An asparagine sat just after a proline, in a loop rich in side chains able to give and accept hydrogen bonds. That loop belonged to our target, a TFIIS-type domain-containing protein from a marine sediment metagenome.

Here is the target sequence, possibly one domain of the protein: MFEDLVKIKKQGKYIENANPNICPYCNSFSITQYAIRQLSPETYERIAKCGMCNKEWHIIYDRYMISATIVF

And here is the nanobody we started from: QVQLQESGGGLVQAGGSLRLSCAASGSTSSIDAMGWYRQAPGKQRELVAVIRSGHTKYADSVKGRFTISRDNAKNTVYLQMDSLRPEDTAVYYCNADNFGLDFKSYWGQGTQVTVSS

The two are predicted to dock like this:
Amino acid sequence: MFEDLVKIKKQGKYIENANPNICPYCNSFSITQYAIRQLSPETYERIAKCGMCNKEWHIIYDRYMISATIVF
Amino acid sequence: QVQLQESGGGLVQAGGSLRLSCAASGSTSSIDAMGWYRQAPGKQRELVAVIRSGHTKYADSVKGRFTISRDNAKNTVYLQMDSLRPEDTAVYYCNADNFGLDFKSYWGQGTQVTVSS
């Protein structure tokens, strides 16, 4: 079910079709990621952290891990 | 521990074609996804195409003109670029991602593509 993604989009700022390998705050390529959970049969959630500016954000991937939405 | 080497860039007239290649070496069995990004002067690096386990995704601006493919035996990803436009002028970077317990992302040094009108 995509209800969790709809709730995320309603609550805050997001970027669809994002570049998951680039920090959305400082454009650094120094990115680490950690798996959190499967939100639905079609989506996975990860936390990303920038090694340069130390900011964190969430990434919602499709089940193939090739389409990313950044959630702030 | 993955090294990526791009080739195939250069100067081409609008309407022409180029084929980029990116060969991966080192610990290549750990690579899940490979792709191409590009960066024009003064702009942010953008996704062009990604391939993972036969599934592909393209930027809207290149759909129908660019094709990504991968030869797993050679650990090489290709970007066939047809119907090139001046707006495609950029440095093209190869990327490889490992989504294991620890995320790893590897980048090539980039190859220049210049499309003249």

Every structure and outcome was computed rather than measured, with effects reflecting how a model rated the predicted interface. Numbering runs sequentially along each chain, not by an antibody scheme. Substitutions were always in the binder's variable loops, CDR1 to CDR3, and each step built on the best design so far, the current lead.

## Step 1: F99D and G100K

We began with F99D and G100K in CDR3. The starting design had no reliable placement on the target, so neither original residue had assignable contacts. Predicted binding was reduced, and the newly charged loop gave no dependable pose either.

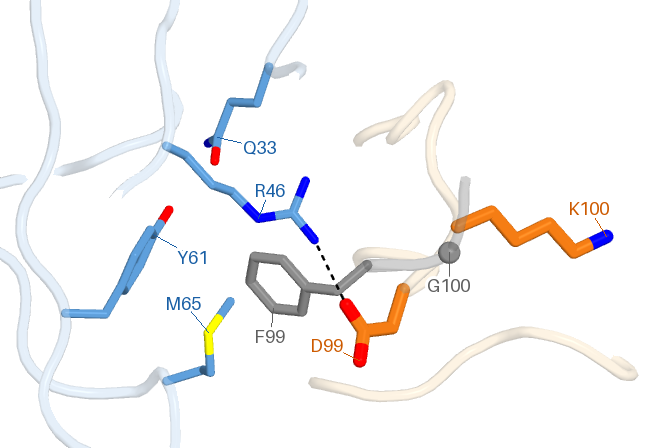
F99D and G100K, with old side chains in gray, new ones in orange, and target Q33, R46, Y61 and M65 in blue. Throughout, dashed lines are the polar contacts of just the one model drawn; the text follows the consensus of the predictions, so the two can differ.

## Step 2: V50L and F103Q

V50L enlarged a CDR2 side chain, while F103Q removed a CDR3 ring, both without known partners. The variant was predicted to bind more weakly. Its position remained too uncertain to suggest why.

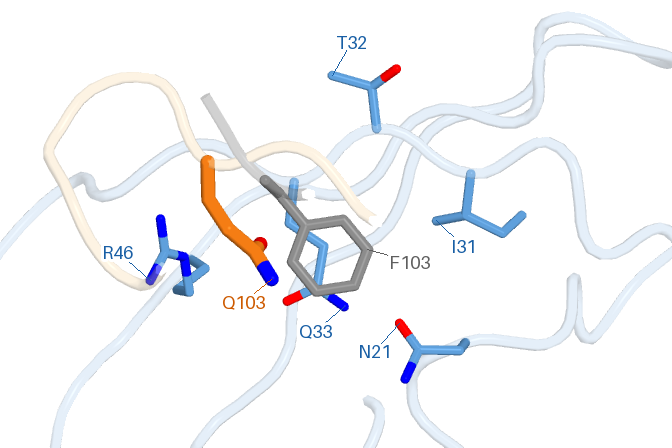
F103Q with target I31, T32 and Q33.

## Step 3: R52L and H55F

Next, R52L and H55F made CDR2, whose contacts were still unknown, more hydrophobic. This was predicted to weaken binding, and no trustworthy interface emerged.

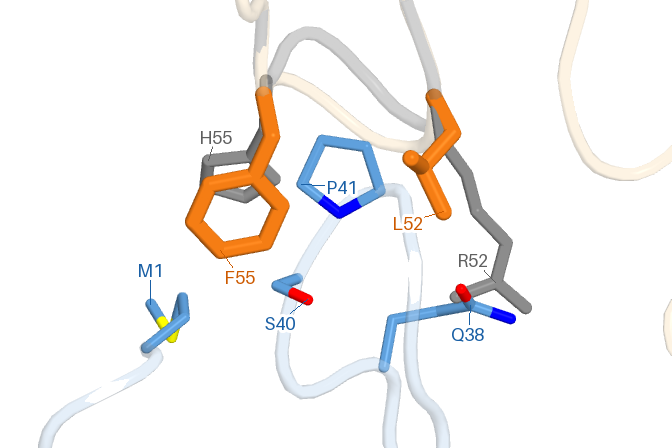
R52L and H55F with target Q38, S40 and P41, the old binder laid onto the new pose.

## Step 4: V50W, K57L and F103N

V50W and K57L in CDR2 came with F103N in CDR3, again at positions without established contacts. By the model, this design was less likely to bind. It offered no reliable structure to interpret.

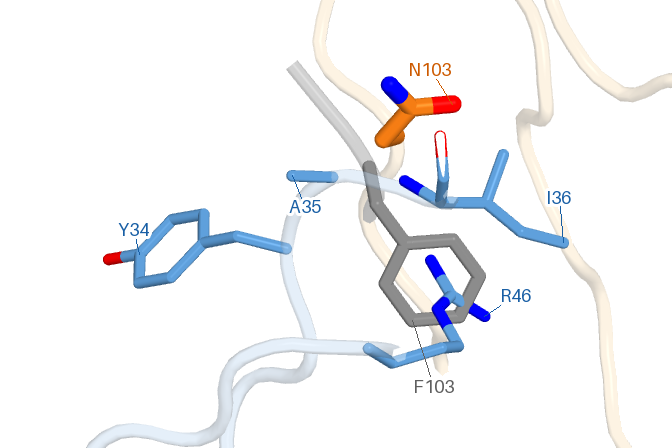
F103N with target Y34, I36 and R46, the old binder laid onto the new pose.

## Step 5: R52Y, T56S and N95H

R52Y and T56S altered CDR2, and N95H altered CDR3, of the still unplaced binder. Predicted binding was reduced, with no dependable contacts to explain it.

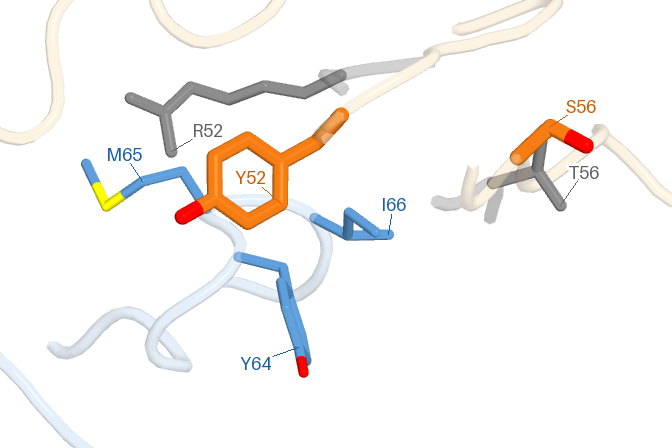
R52Y and T56S with target Y64, M65 and I66.

## Step 6: H55R and S105Y

H55R in CDR2 and S105Y in CDR3 enlarged residues whose partners were unknown. The pair was predicted to diminish binding. The pose stayed unresolved, and the starting design remained the current lead.

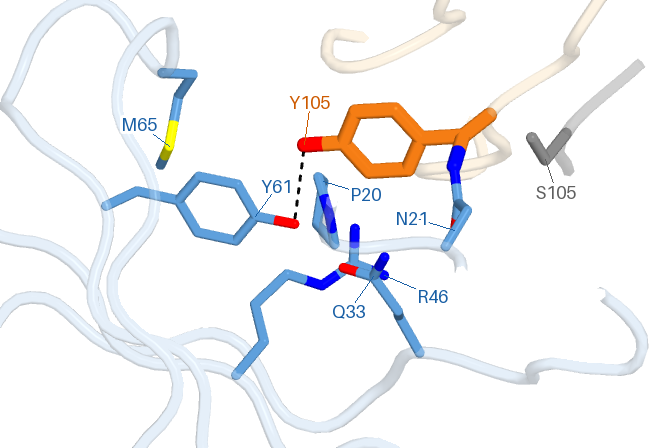
S105Y with target P20, N21 and Q33.

## Step 7: A33K and F99M

A33K put a long, charged side chain into CDR1, and F99M replaced a rigid CDR3 ring with a flexible chain. Neither old residue had defined contacts. This design was predicted to bind more tightly and became the current lead.

Now we had a credible pose. Binder K33 hydrogen-bonded to the backbone of target M65. Binder M99 lay against target Y61 and M65, while its backbone bonded to target R46. Lysine's reach and methionine's pliability may both have helped, but we could not separate them.

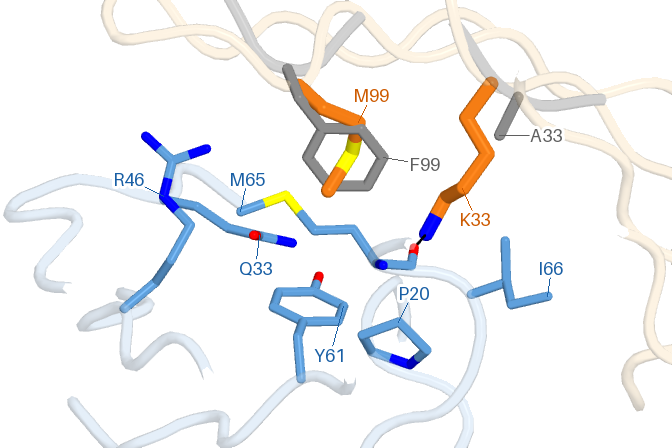
A33K and F99M with target R46, Y61 and M65.

## Step 8: K33S, H55L and M99V

K33S and M99V shortened the residues making those contacts, and H55L replaced a CDR2 ring resting on target Y64. Predicted binding was greatly reduced. The pose became uncertain again, perhaps because serine and valine could not reach the patch around target M65.

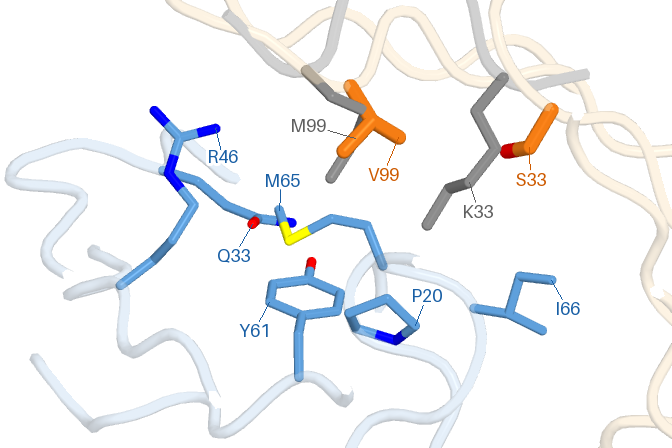
K33S and M99V with target R46, Y61 and M65.

## Step 9: K33R, T56V and F103I

K33R kept the positive charge by the target's M65 backbone. T56V changed a residue grazing target I66, and F103I removed a ring lying on target T32 and Q33. The variant was predicted to bind far more weakly. No reliable pose survived, suggesting that preserving charge and hydrophobicity was not enough when shapes changed.

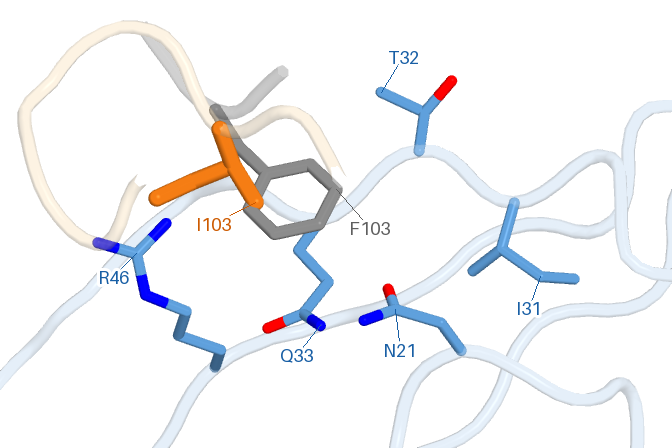
F103I with target I31, T32 and Q33.

## Step 10: K33M, T56S and D97G

K33M removed the amine near target M65, T56S trimmed the residue beside target I66, and D97G removed a CDR3 side chain bonded to target N21, our opening asparagine. Together they were predicted to weaken binding sharply. The binder lost its defined position, plausibly because neither methionine nor glycine could supply those side-chain hydrogen bonds.

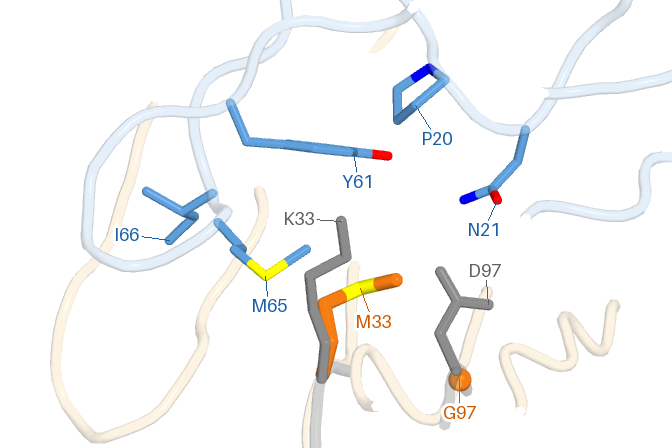
K33M and D97G with target N21 and M65.

## Step 11: R52N and N95E

R52N shortened a residue that bonded to the backbone of target Y64 and leaned on target M65. N95E changed a hydrogen-bond partner of target N21. Predicted binding was reduced, so the step 7 design stayed the current lead.

Both new residues kept those bonds, but position 52 lost its packing. Binder Y37 and W107 also lost contacts with target N21, as did binder F103 with target T32, suggesting a looser fit overall.

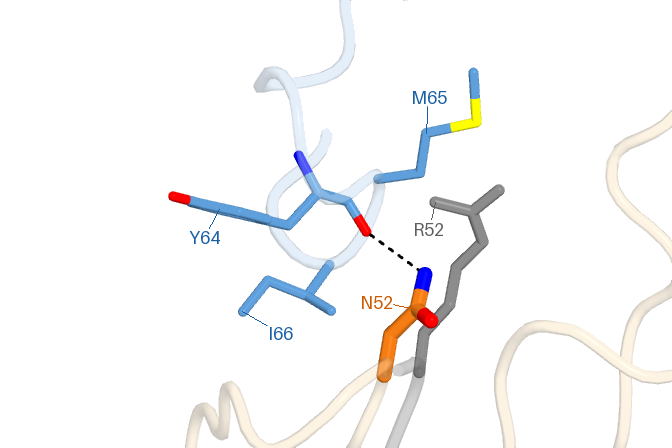
R52N with target Y64, M65 and I66.

## Step 12: K57N and F103W

K57N shortened a CDR2 residue lying against target I66 and S67, while F103W enlarged the ring on target T32 and Q33. The pair was predicted to boost binding greatly, and both were carried forward.

Binder N57 kept the packing and added hydrogen bonds to target N17 and the I66 backbone. Binder W103 extended along the target strand to I31. Elsewhere, binder L47 and Y58 engaged target N17, and the binder's R45 backbone bonded to target N19, although binder Y37 lost its bond to N21. A compact amide and a broader ring probably seated the binder better, in unknown shares.

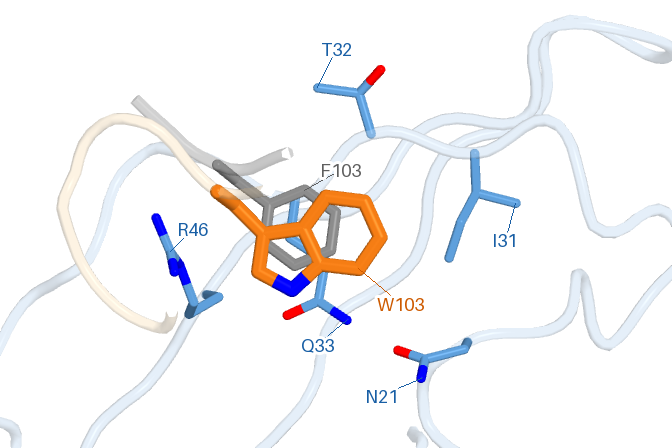
F103W with target I31, T32 and Q33.

## Step 13: A59G, D97N and L101P

A59G trimmed a CDR2 residue brushing target N17, D97N neutralized a partner of target N21, and L101P replaced a CDR3 leucine resting on target I36. Predicted binding was improved, giving a new current lead.

Binder G59 still brushed target N17, and binder N97 kept the bond to N21. The proline only skimmed target Q33 and R46, while framework D60 gained a bond to target N17. Changes in backbone flexibility may have helped, though no substitution was tested alone.

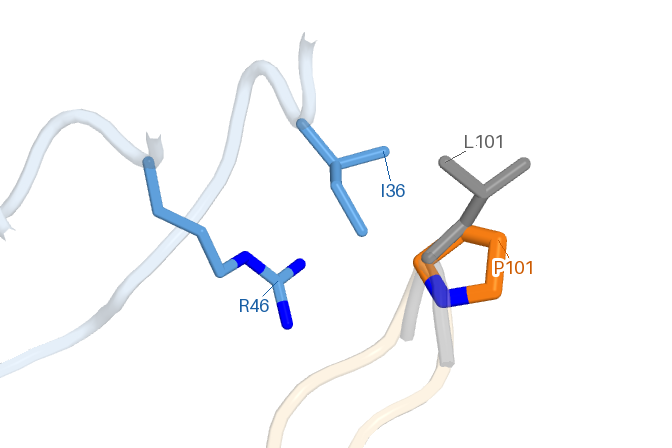
L101P with target I36 and R46.

## Step 14: Y58E and G59I

Y58E replaced a CDR2 tyrosine whose backbone bonded to target N17, and G59I added bulk where glycine lightly met that same residue. By the model, the variant was much less likely to bind. Neither new residue held a steady contact, and the bonds from binder N57 to target I66 and binder D60 to target N17 vanished. The whole segment had probably shifted.

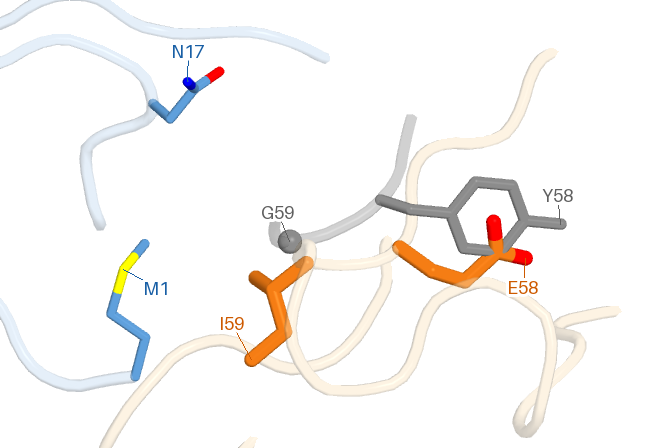
Y58E and G59I with target M1 and N17.

## Step 15: N57L and N97V

N57L and N97V put hydrocarbons in place of amides, the first bonded to target N17 and I66, the second to target N21. They were predicted to diminish binding severely.

Leucine retained the packing on target I66 and S67 without the hydrogen bonds, and valine scarcely reached N21. Other bonds to target N17 and N19 disappeared too. Packing apparently could not stand in for polar partners along this loop.

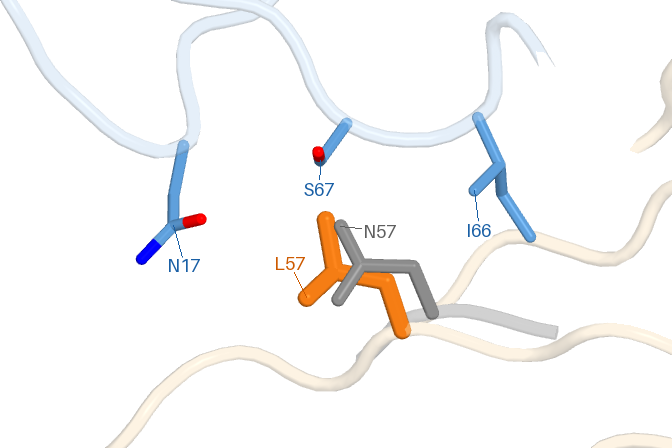
N57L with target N17, I66 and S67.

## Step 16: K33Q, N97D and S105T

K33Q changed the partner of the target's M65 backbone, while N97D and S105T changed partners of target N21. Predicted binding was greatly reduced, and the pose became unreliable. Earlier leads had accommodated D97, so suspicion fell more on the missing lysine or threonine's extra methyl group.

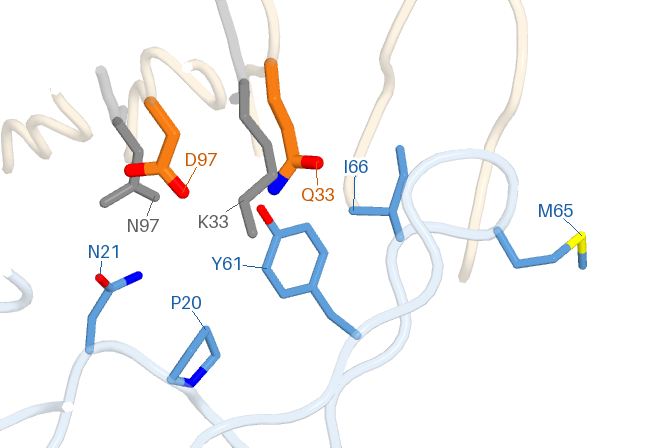
K33Q and N97D with target N21 and M65.

## Step 17: V50I, W103Q and S105L

V50I enlarged a residue touching target I66, W103Q removed the ring that now covered target I31, T32, Q33 and R46, and S105L removed a hydroxyl beside its bonding partner, target N21. This design was predicted to bind far more weakly. It could not be placed with confidence, plausibly because aromatic packing and a polar contact went together.

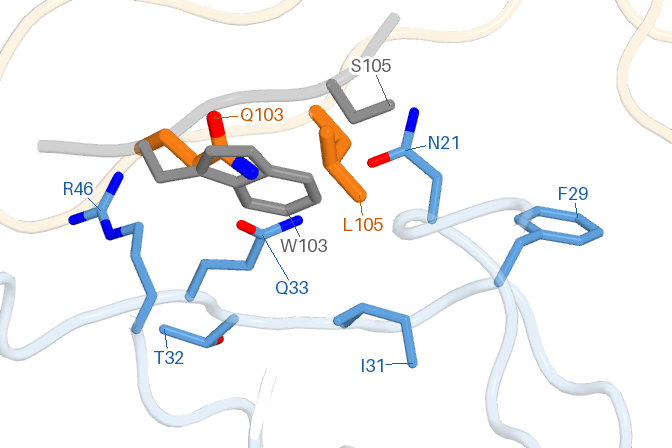
W103Q and S105L with target N21, I31, T32, Q33 and R46.

## Step 18: Y58W, N95R and S105P

Y58W enlarged the residue whose backbone bonded to target N17, while N95R and S105P replaced small partners of target N21. The combination was predicted to weaken binding substantially. No dependable pose remained. Arginine may have crowded N21, or proline may have distorted CDR3.

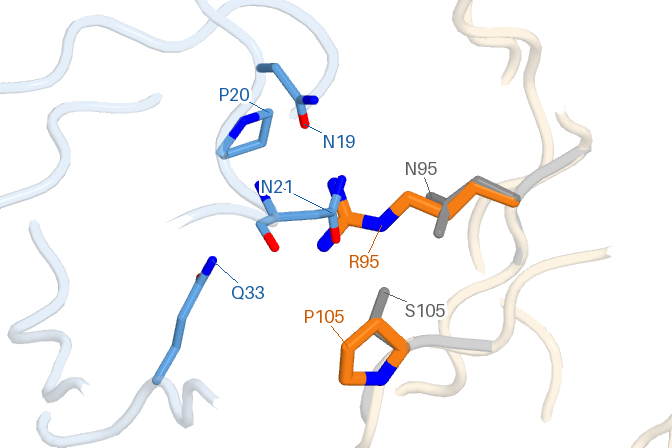
N95R and S105P with target N19, P20 and N21, the variant laid onto the earlier design's pose.

## What the predictions favored

The best design came from step 13, carrying A33K, K57N, A59G, D97N, F99M, L101P and F103W. It had a confidently modelled interface and was predicted to bind far more tightly than the start.

Here is its sequence: QVQLQESGGGLVQAGGSLRLSCAASGSTSSIDKMGWYRQAPGKQRELVAVIRSGHTNYGDSVKGRFTISRDNAKNTVYLQMDSLRPEDTAVYYCNANNMGPDWKSYWGQGTQVTVSS

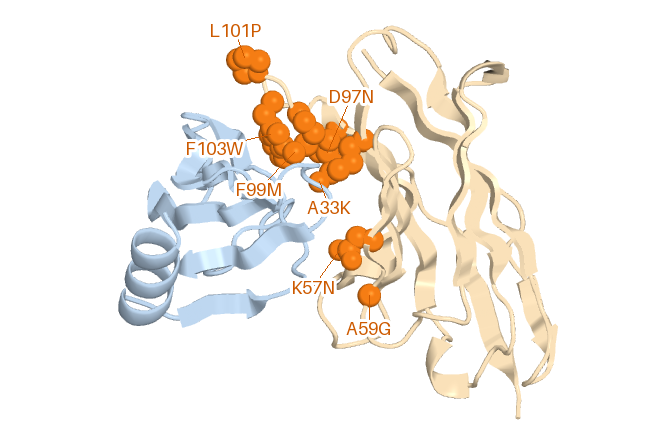
The whole final complex, with the target in pale blue, the binder in pale orange and side chains that differ from the start as orange spheres.

So what did this target want? Substitutions always came in groups, so these preferences are inferences. Along the asparagine-rich loop, the predictions favored compact polar side chains: binder N95, N97 and S105 around target N21, and binder N57 and D60 at target N17, with a small residue at 59. Framework Y37, Q44, R45, L47 and W107 extended that surface.

Around target Y61 and Y64 to I66, they favored long side chains: binder K33 and R52 to reach the backbone, and flexible M99 for packing, supported by V50 and H55. Over the target's I31 to Q33 strand, they favored a broad aromatic ring, binder W103.

By the model, the things to avoid were replacing K33, giving up the ring at 103, adding bulk or charge at 58 and 59, and facing the target's asparagines with hydrophobic or oversized side chains where small hydrogen-bond partners had fitted.